The target is an HTH arsR-type domain-containing protein from unclassified Theionarchaea.

Target sequence: MKVENLPEPVKKRPTALLILMYLRKKKKGETITEIAEGINITEAAVSKSVELLNRHNLVEKTYGSGKKGRRTTVVKLKK

Starting minibinder sequence: SKKEFLEELIKEFEKILKKIEKKGKDNEEFKDLVKWLAELAKDRAKKGSSDTSDDIQAFKGFDKFLTDDIKDS

Structure prediction before any mutation:
């Protein structure tokens, strides 16, 4: 991953960069909670940066097998 | 205090970069990331942005992430 090639709003946000590096290392989808625990950052900060990454097509958000009231959003790198 | 934390963090990133170079690892993307983080912290320290609280927590996470990765040998 070359940081200089990332969208300007993303490369200027260290939380977004950290999430990208974490997901690259994991090679599988992670929930917001799992990411937050893995990088020791609040779920709110992670969610905010995941939304930024999603808007720039750097990650994908998918639902797990859970039911609506207990939805599980899984985040993974987009190719 | 946020400026002082960022200045200390910049020093930590420079130490991490030297450790990577000393170990002879040829991970250029990793070195470029650490250099970028140091520059970003310098930019945040100069600007005094109102959003630095989230940046501070993220920089702490990066420091831990990079430190753990170096020890992982």

Every structure and outcome here is predicted by computation, not measured.

## Trial 1

Would the binder replacements Lys15Ser+Phe65Met mature affinity?

Prediction: Yes, affinity improves, and this becomes the working design. In the binder's third helix, Phe65 lies against target Met21 and Lys25. Flexible Met65 also reaches target Leu18 and Tyr22, perhaps by molding to the surface better than a rigid ring. Position 15, in the first helix, makes no lasting contact either way.

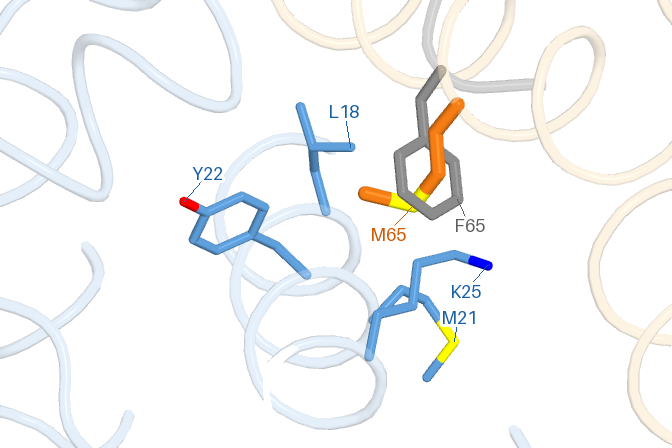
Phe65Met, old side chain gray and new orange, with target Leu18, Met21, Tyr22 and Lys25 in blue. Throughout, dashed lines are the polar contacts of just the one model drawn; the description keeps to bonds found in a majority of the models.

## Trial 2

Would Glu29Gln+Leu40Ile bind any differently from the working design?

Prediction: Yes, far more weakly. Both sites lie in the second helix. Glu29 hydrogen-bonds to the backbone of target Met1 and forms a salt bridge with target Arg24, whereas neutral Gln29 offers only a hydrogen bond to Arg24. Ile40 meets target Lys12 and Pro14 more closely than leucine does, but binder Gln57 loses its backbone bond to target Asn40. Either replacement could be responsible.

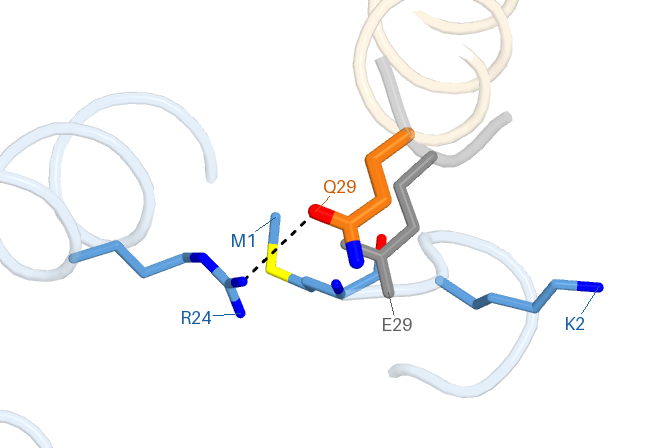
Glu29Gln with target Met1, Lys2 and Arg24.

## Trial 3

How does binding shift, if at all, with Leu33Phe+Gly61Met+Phe62Ile?

Prediction: It shifts sharply upward, and all three replacements are carried forward. Phe33 adds target Leu17 to leucine's contacts with Val3 and Met21. Where glycine has no side chain, Met61 reaches target Leu18, Ile39 and Asn40. Ile62 trades target Leu17 for Pro14, keeping Leu18 and Met21. Together they probably cover this hydrophobic patch better, even though binder Glu29 loses its salt bridge.

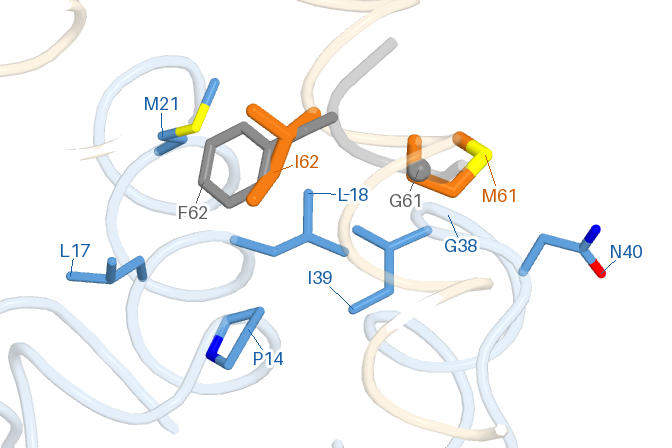
Phe62Ile and Gly61Met with target Pro14, Leu18, Met21 and Ile39.

## Trial 4

Would Leu37Met+Leu40Trp count as affinity-maturing?

Prediction: No, affinity erodes severely, and no reliable complex emerges. In the working design, Leu37 only grazes target Leu17, while Leu40 rests against target Lys12 and Pro14. Tryptophan may be too bulky there, but the two effects cannot be separated.

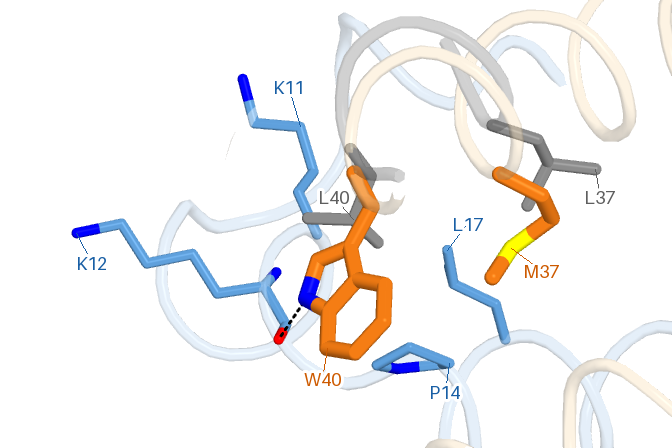
Leu40Trp and Leu37Met with target Lys12, Pro14 and Leu17.

## Trial 5

Would Glu29Met+Leu40Gly+Asp54Thr change how strongly the binder holds its target?

Prediction: Yes, it binds far more weakly, and its placement is uncertain. Methionine cannot reproduce Glu29's hydrogen bond to target Met1. Glycine removes the side chain covering target Lys12 and Pro14 and tends to loosen helices. Threonine also replaces the aspartate beside target Ala45, so several causes are plausible.

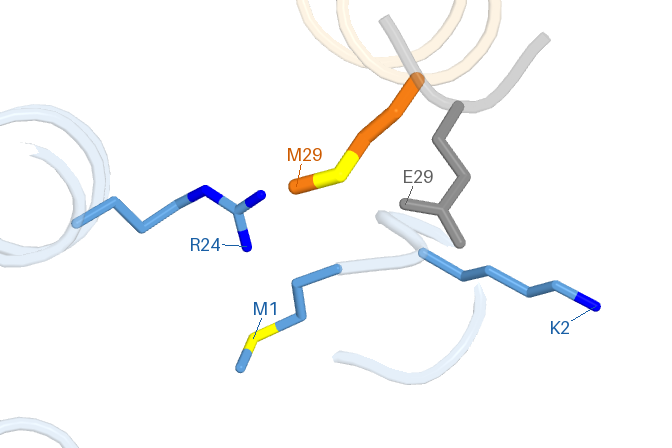
Glu29Met, laid onto the earlier design's pose, with target Met1, Lys2 and Arg24.

## Trial 6

Which way, if any, does Phe33Glu+Leu40Phe move binding?

Prediction: It moves steeply downward. Glu33 forms a salt bridge with target Arg24 but abandons phenylalanine's nonpolar contacts with Val3, Leu17 and Met21. Phe40 keeps target Lys12 and Pro14 and adds Leu17, while binder Trp36 loses its backbone bond to target Lys11. A salt bridge seems poor compensation for these losses.

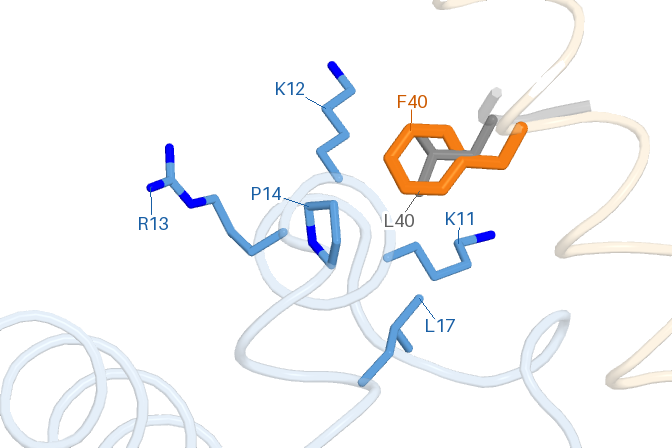
Leu40Phe with target Lys11, Lys12, Pro14 and Leu17.

## Trial 7

Is Phe30Leu+Asp54Glu an affinity-maturing change?

Prediction: Yes, affinity rises, and both replacements join the working design. Glu54, in the third helix, retains aspartate's contact with target Ala45, and its longer side chain reaches a hydrogen bond with target Thr15. Position 30 has no consistent target contact before or after, though it could contribute through the binder's fold.

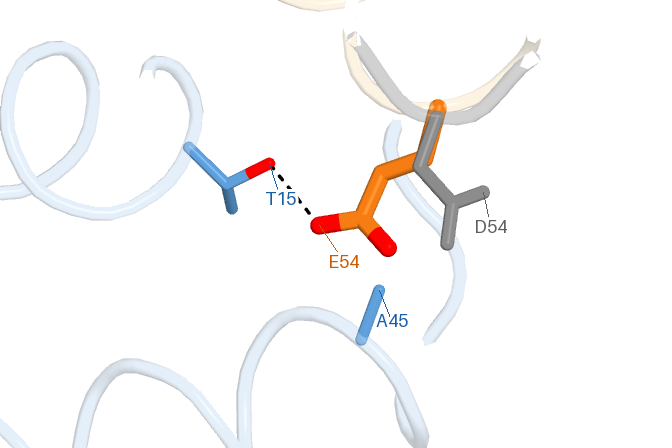
Asp54Glu with target Thr15 and Ala45.

## Trial 8

Would Trp36His+Lys71Ala bind differently from the working design?

Prediction: No, essentially no differently, so neither is kept. Like tryptophan, His36 touches target Val3 and Lys11 and hydrogen-bonds to the Lys11 backbone. Both rings carry an NH donor, which may matter more than ring size. Position 71 stays off the target.

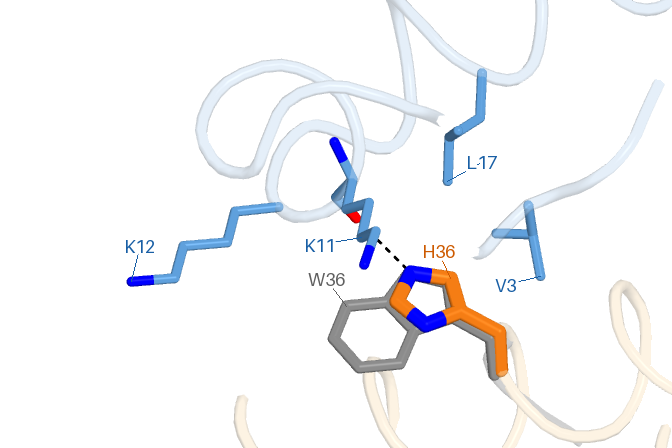
Trp36His with target Val3, Lys11, Lys12 and Leu17.

## Trial 9

What happens to binding with Trp36His+Leu37Asn?

Prediction: It drops sharply, leaving no dependable bound arrangement. Since His36 is tolerated in trial 8, suspicion falls on Asn37. Leu37 hardly meets target Leu17, so direct contacts explain little. A polar residue here may unsettle the binder's own core.

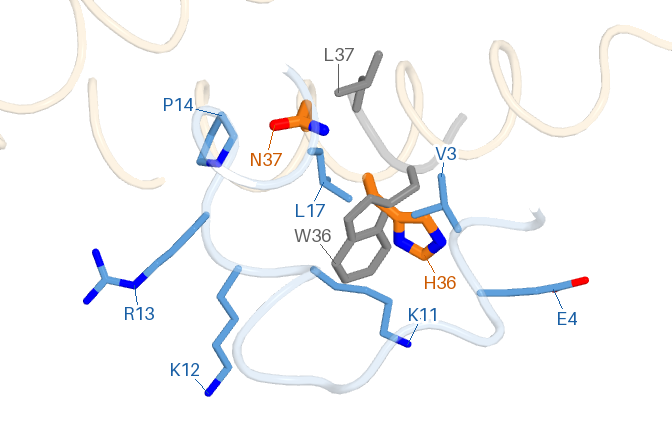
Trp36His and Leu37Asn with target Val3, Lys11, Pro14 and Leu17.

## Trial 10

Would Leu37Ser+Glu54Asp mature affinity?

Prediction: No, it erodes affinity badly. Ser37 gives up leucine's faint contact with target Leu17, and Asp54 keeps target Ala45 but loses the Thr15 bond. Binder Phe33 also leaves target Leu17 and, along with Glu29, engages target Arg24. This rearrangement fits the idea that Leu37 supports the binding face.

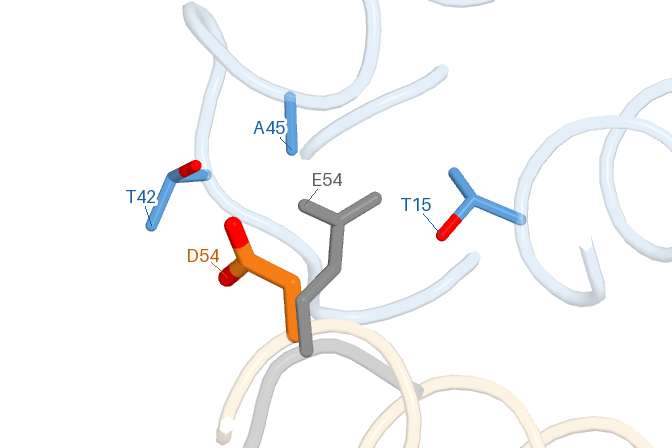
Glu54Asp with target Thr15, Thr42 and Ala45.

## Trial 11

Would Phe33Leu+Glu54Asp alter binding strength?

Prediction: No, it stays about level, and the working design stands. Leu33 keeps target Met1, Val3 and Met21 but misses Leu17. Asp54 again loses target Thr15, while binder Glu29 regains its salt bridge with target Arg24, possibly offsetting the losses. Neither Phe33 nor Glu54 looks essential, making Ser37 the likelier cause of trial 10's decline.

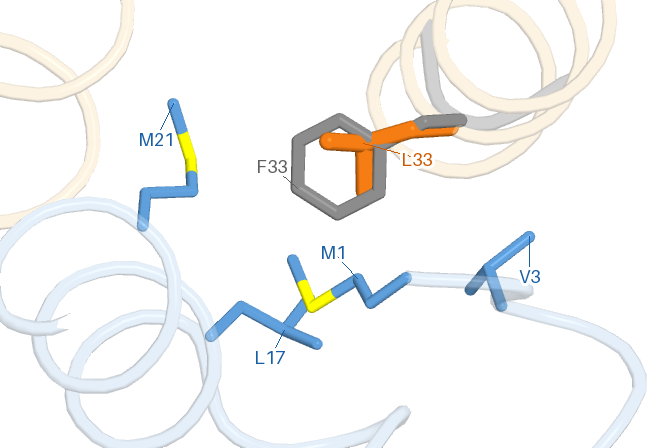
Phe33Leu with target Met1, Val3, Leu17 and Met21.

## Trial 12

How does binding respond to Trp36Glu+Glu54Leu?

Prediction: It falls steeply, and the complex cannot be modelled with confidence. Glu36 has neither a ring to set against target Val3 nor a donor for the target Lys11 backbone. Leu54 cannot hydrogen-bond to target Thr15. That bond is dispensable in trial 11, which tentatively points to position 36.

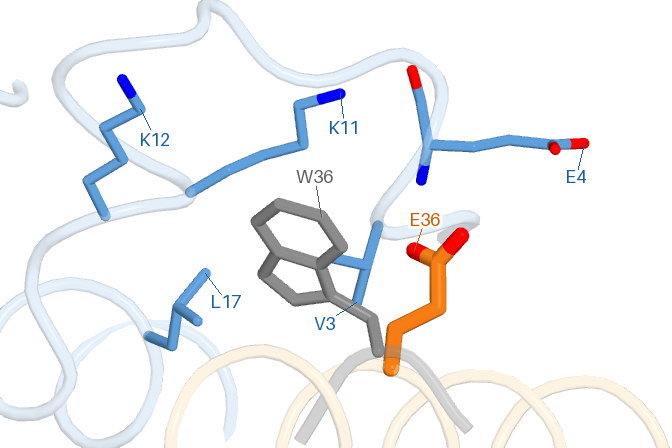
Trp36Glu with target Val3, Lys11, Lys12 and Leu17.

## Trial 13

Would Lys25Pro+Met61Gln+Ile62Leu count as affinity-maturing?

Prediction: No, affinity stays flat, and none is adopted. Gln61 preserves methionine's contacts with target Leu18 and Ile39 and adds Asn40, suggesting that reach matters more than strict hydrophobicity here. Leu62 keeps target Leu18 but loses Met21. Binder position 25 sits in a loop and engages the target in neither form.

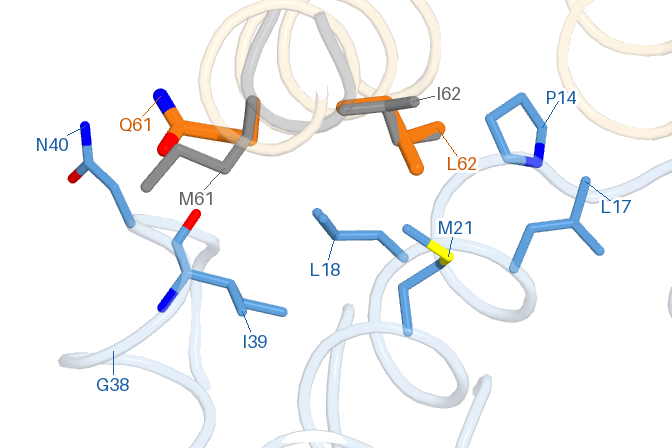
Met61Gln and Ile62Leu with target Leu18, Met21, Ile39 and Asn40.

## Trial 14

Would Glu29Asp+Ala58Leu bind any differently from the working design?

Prediction: Yes, much more weakly. Asp29 keeps the bond to target Met1, loses Lys2 and gains a salt bridge with Arg24. Leu58 adds target Ile41 to alanine's contact with Pro14, but binder Glu54 loses both target Thr15 and Ala45. The larger side chain may push that end of the helix away.

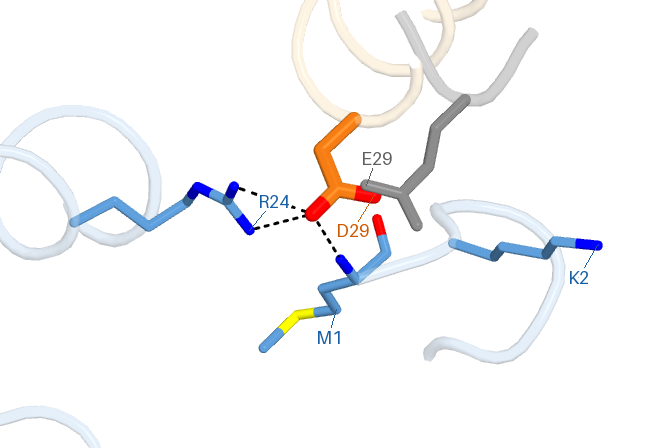
Glu29Asp with target Met1, Lys2 and Arg24.

## Trial 15

Where does Glu29Asp+Phe33Leu+Glu54Arg take binding?

Prediction: It takes it far downward. Asp29 holds target Met1 but loses Lys2, and Leu33 retains only target Val3 and Met21. Arg54 makes neither of glutamate's contacts, and neighboring binder Asp55 leaves target Pro14. Leu33 is tolerated in trial 11, so the shorter acid or the charge reversal is more suspect.

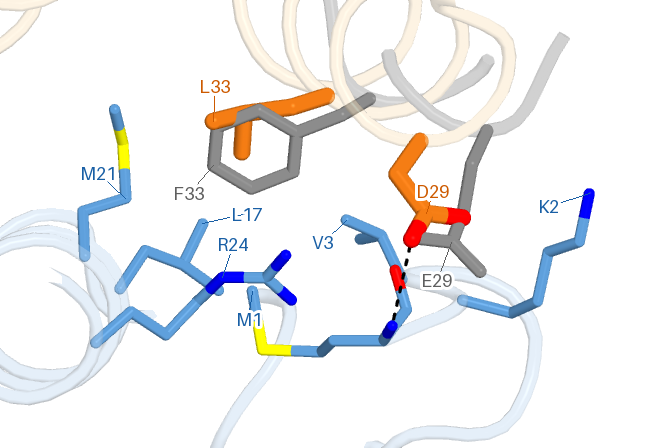
Phe33Leu and Glu29Asp with target Met1, Lys2, Val3, Leu17 and Met21.

## Trial 16

Is Leu40Trp+Gln57Asn+Ile62Val affinity-maturing?

Prediction: No, affinity erodes heavily, with no trustworthy binding geometry. As in trial 4, tryptophan may crowd target Lys12 and Pro14. The other replacements shorten side chains: Gln57 bonds to the target Asn40 backbone and touches Ile41, while Ile62 covers target Leu18 and Met21. Their successors may fall short.

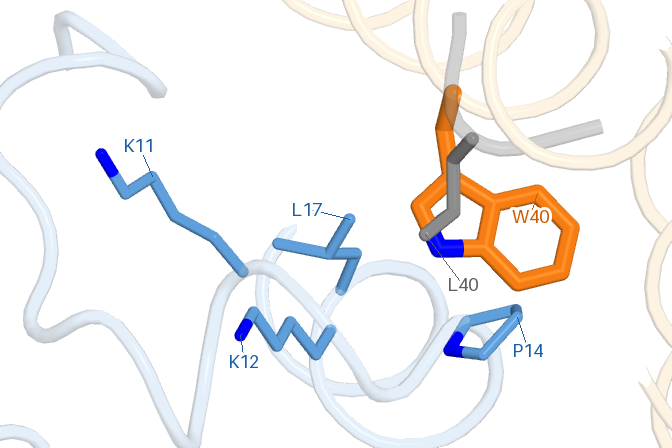
Leu40Trp with target Lys11, Lys12, Pro14 and Leu17.

## Trial 17

Would Ser15Lys+Asp55Asn make a difference to binding?

Prediction: No, essentially none, so the working design is unchanged. Asn55 sits against target Pro14 just as aspartate does, suggesting that the charge is unnecessary, and binder Met61 picks up target Asn40. Restored Lys15 still makes no lasting contact, which supports Met65 as the source of trial 1's gain.

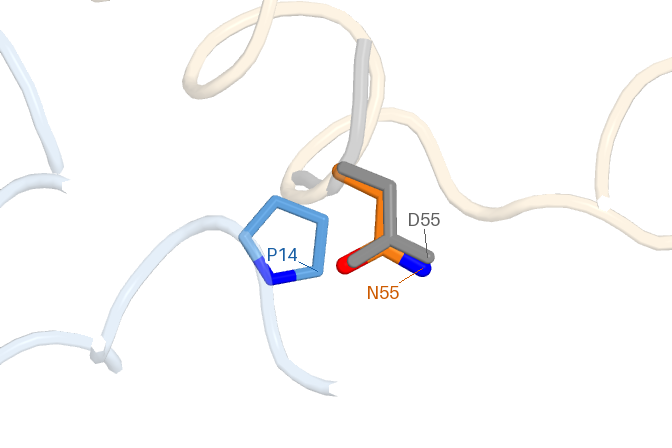
Asp55Asn with target Pro14.

## Trial 18

How does binding shift, if at all, with Gln57Tyr+Ala58Val?

Prediction: It shifts downward. Tyr57 keeps glutamine's contacts and bonds further with target Asn40, while Val58 adds target Leu18 to Pro14. However, binder Glu54 loses target Thr15 and Ala45, and binder Met61 loses target Ile39. As in trial 14, enlarging position 58 may gain local contact at its neighbors' expense.

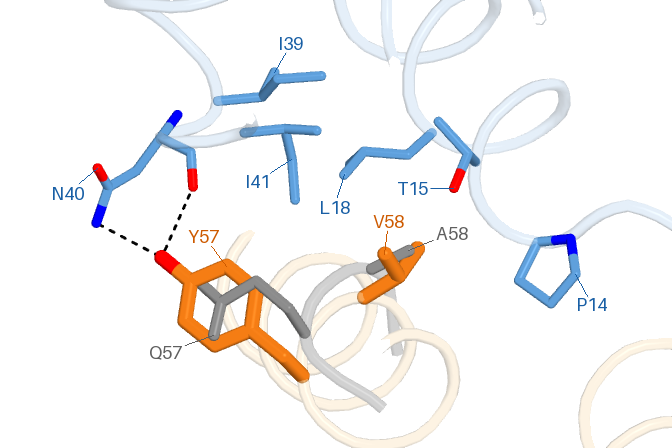
Ala58Val and Gln57Tyr with target Pro14, Thr15, Leu18, Asn40 and Ile41.

## The final design

The best design is that of trial 7, carrying Lys15Ser+Phe30Leu+Leu33Phe+Asp54Glu+Gly61Met+Phe62Ile+Phe65Met. Its interface is confidently modelled, and it is predicted to bind far better than the start.

Final sequence: SKKEFLEELIKEFESILKKIEKKGKDNEELKDFVKWLAELAKDRAKKGSSDTSEDIQAFKMIDKMLTDDIKDS

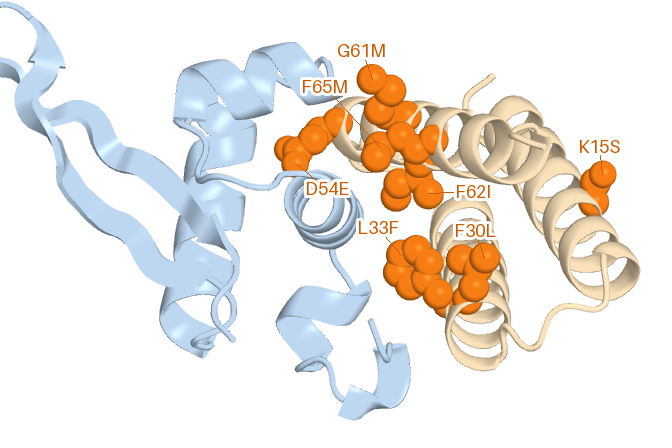
The final complex, with the target pale blue, the binder pale orange and side chains that differ from the start as orange spheres.

## What this target wants

The predictions favor a binder whose second and third helices cover target Val3, Pro14, Leu17, Leu18 and Met21 with well-fitted, largely nonpolar side chains. That means phenylalanine or leucine at binder position 33, isoleucine or leucine at 62 and flexible methionine at 65. Position 61 suits a long methionine or glutamine reaching target Ile39. Binder Phe59 and Leu66 complete the cover, over target Pro14 and Met21 respectively.

Around this patch, the predictions favor hydrogen bonds to the target's backbone: Glu29 to Met1, tryptophan or histidine at 36 to Lys11, Arg44 to Lys12 and Gln57 to Asn40. An acid suits binder position 54, near target Thr15 and Ala45, and binder Asp69 pairs with target Lys25.

They disfavor replacing binder Glu29, Leu37 or Leu40, enlarging Ala58, and putting glutamate at 33 or 36. Every such variant is predicted to bind more weakly, though each carries other replacements too, so individual blame remains an inference.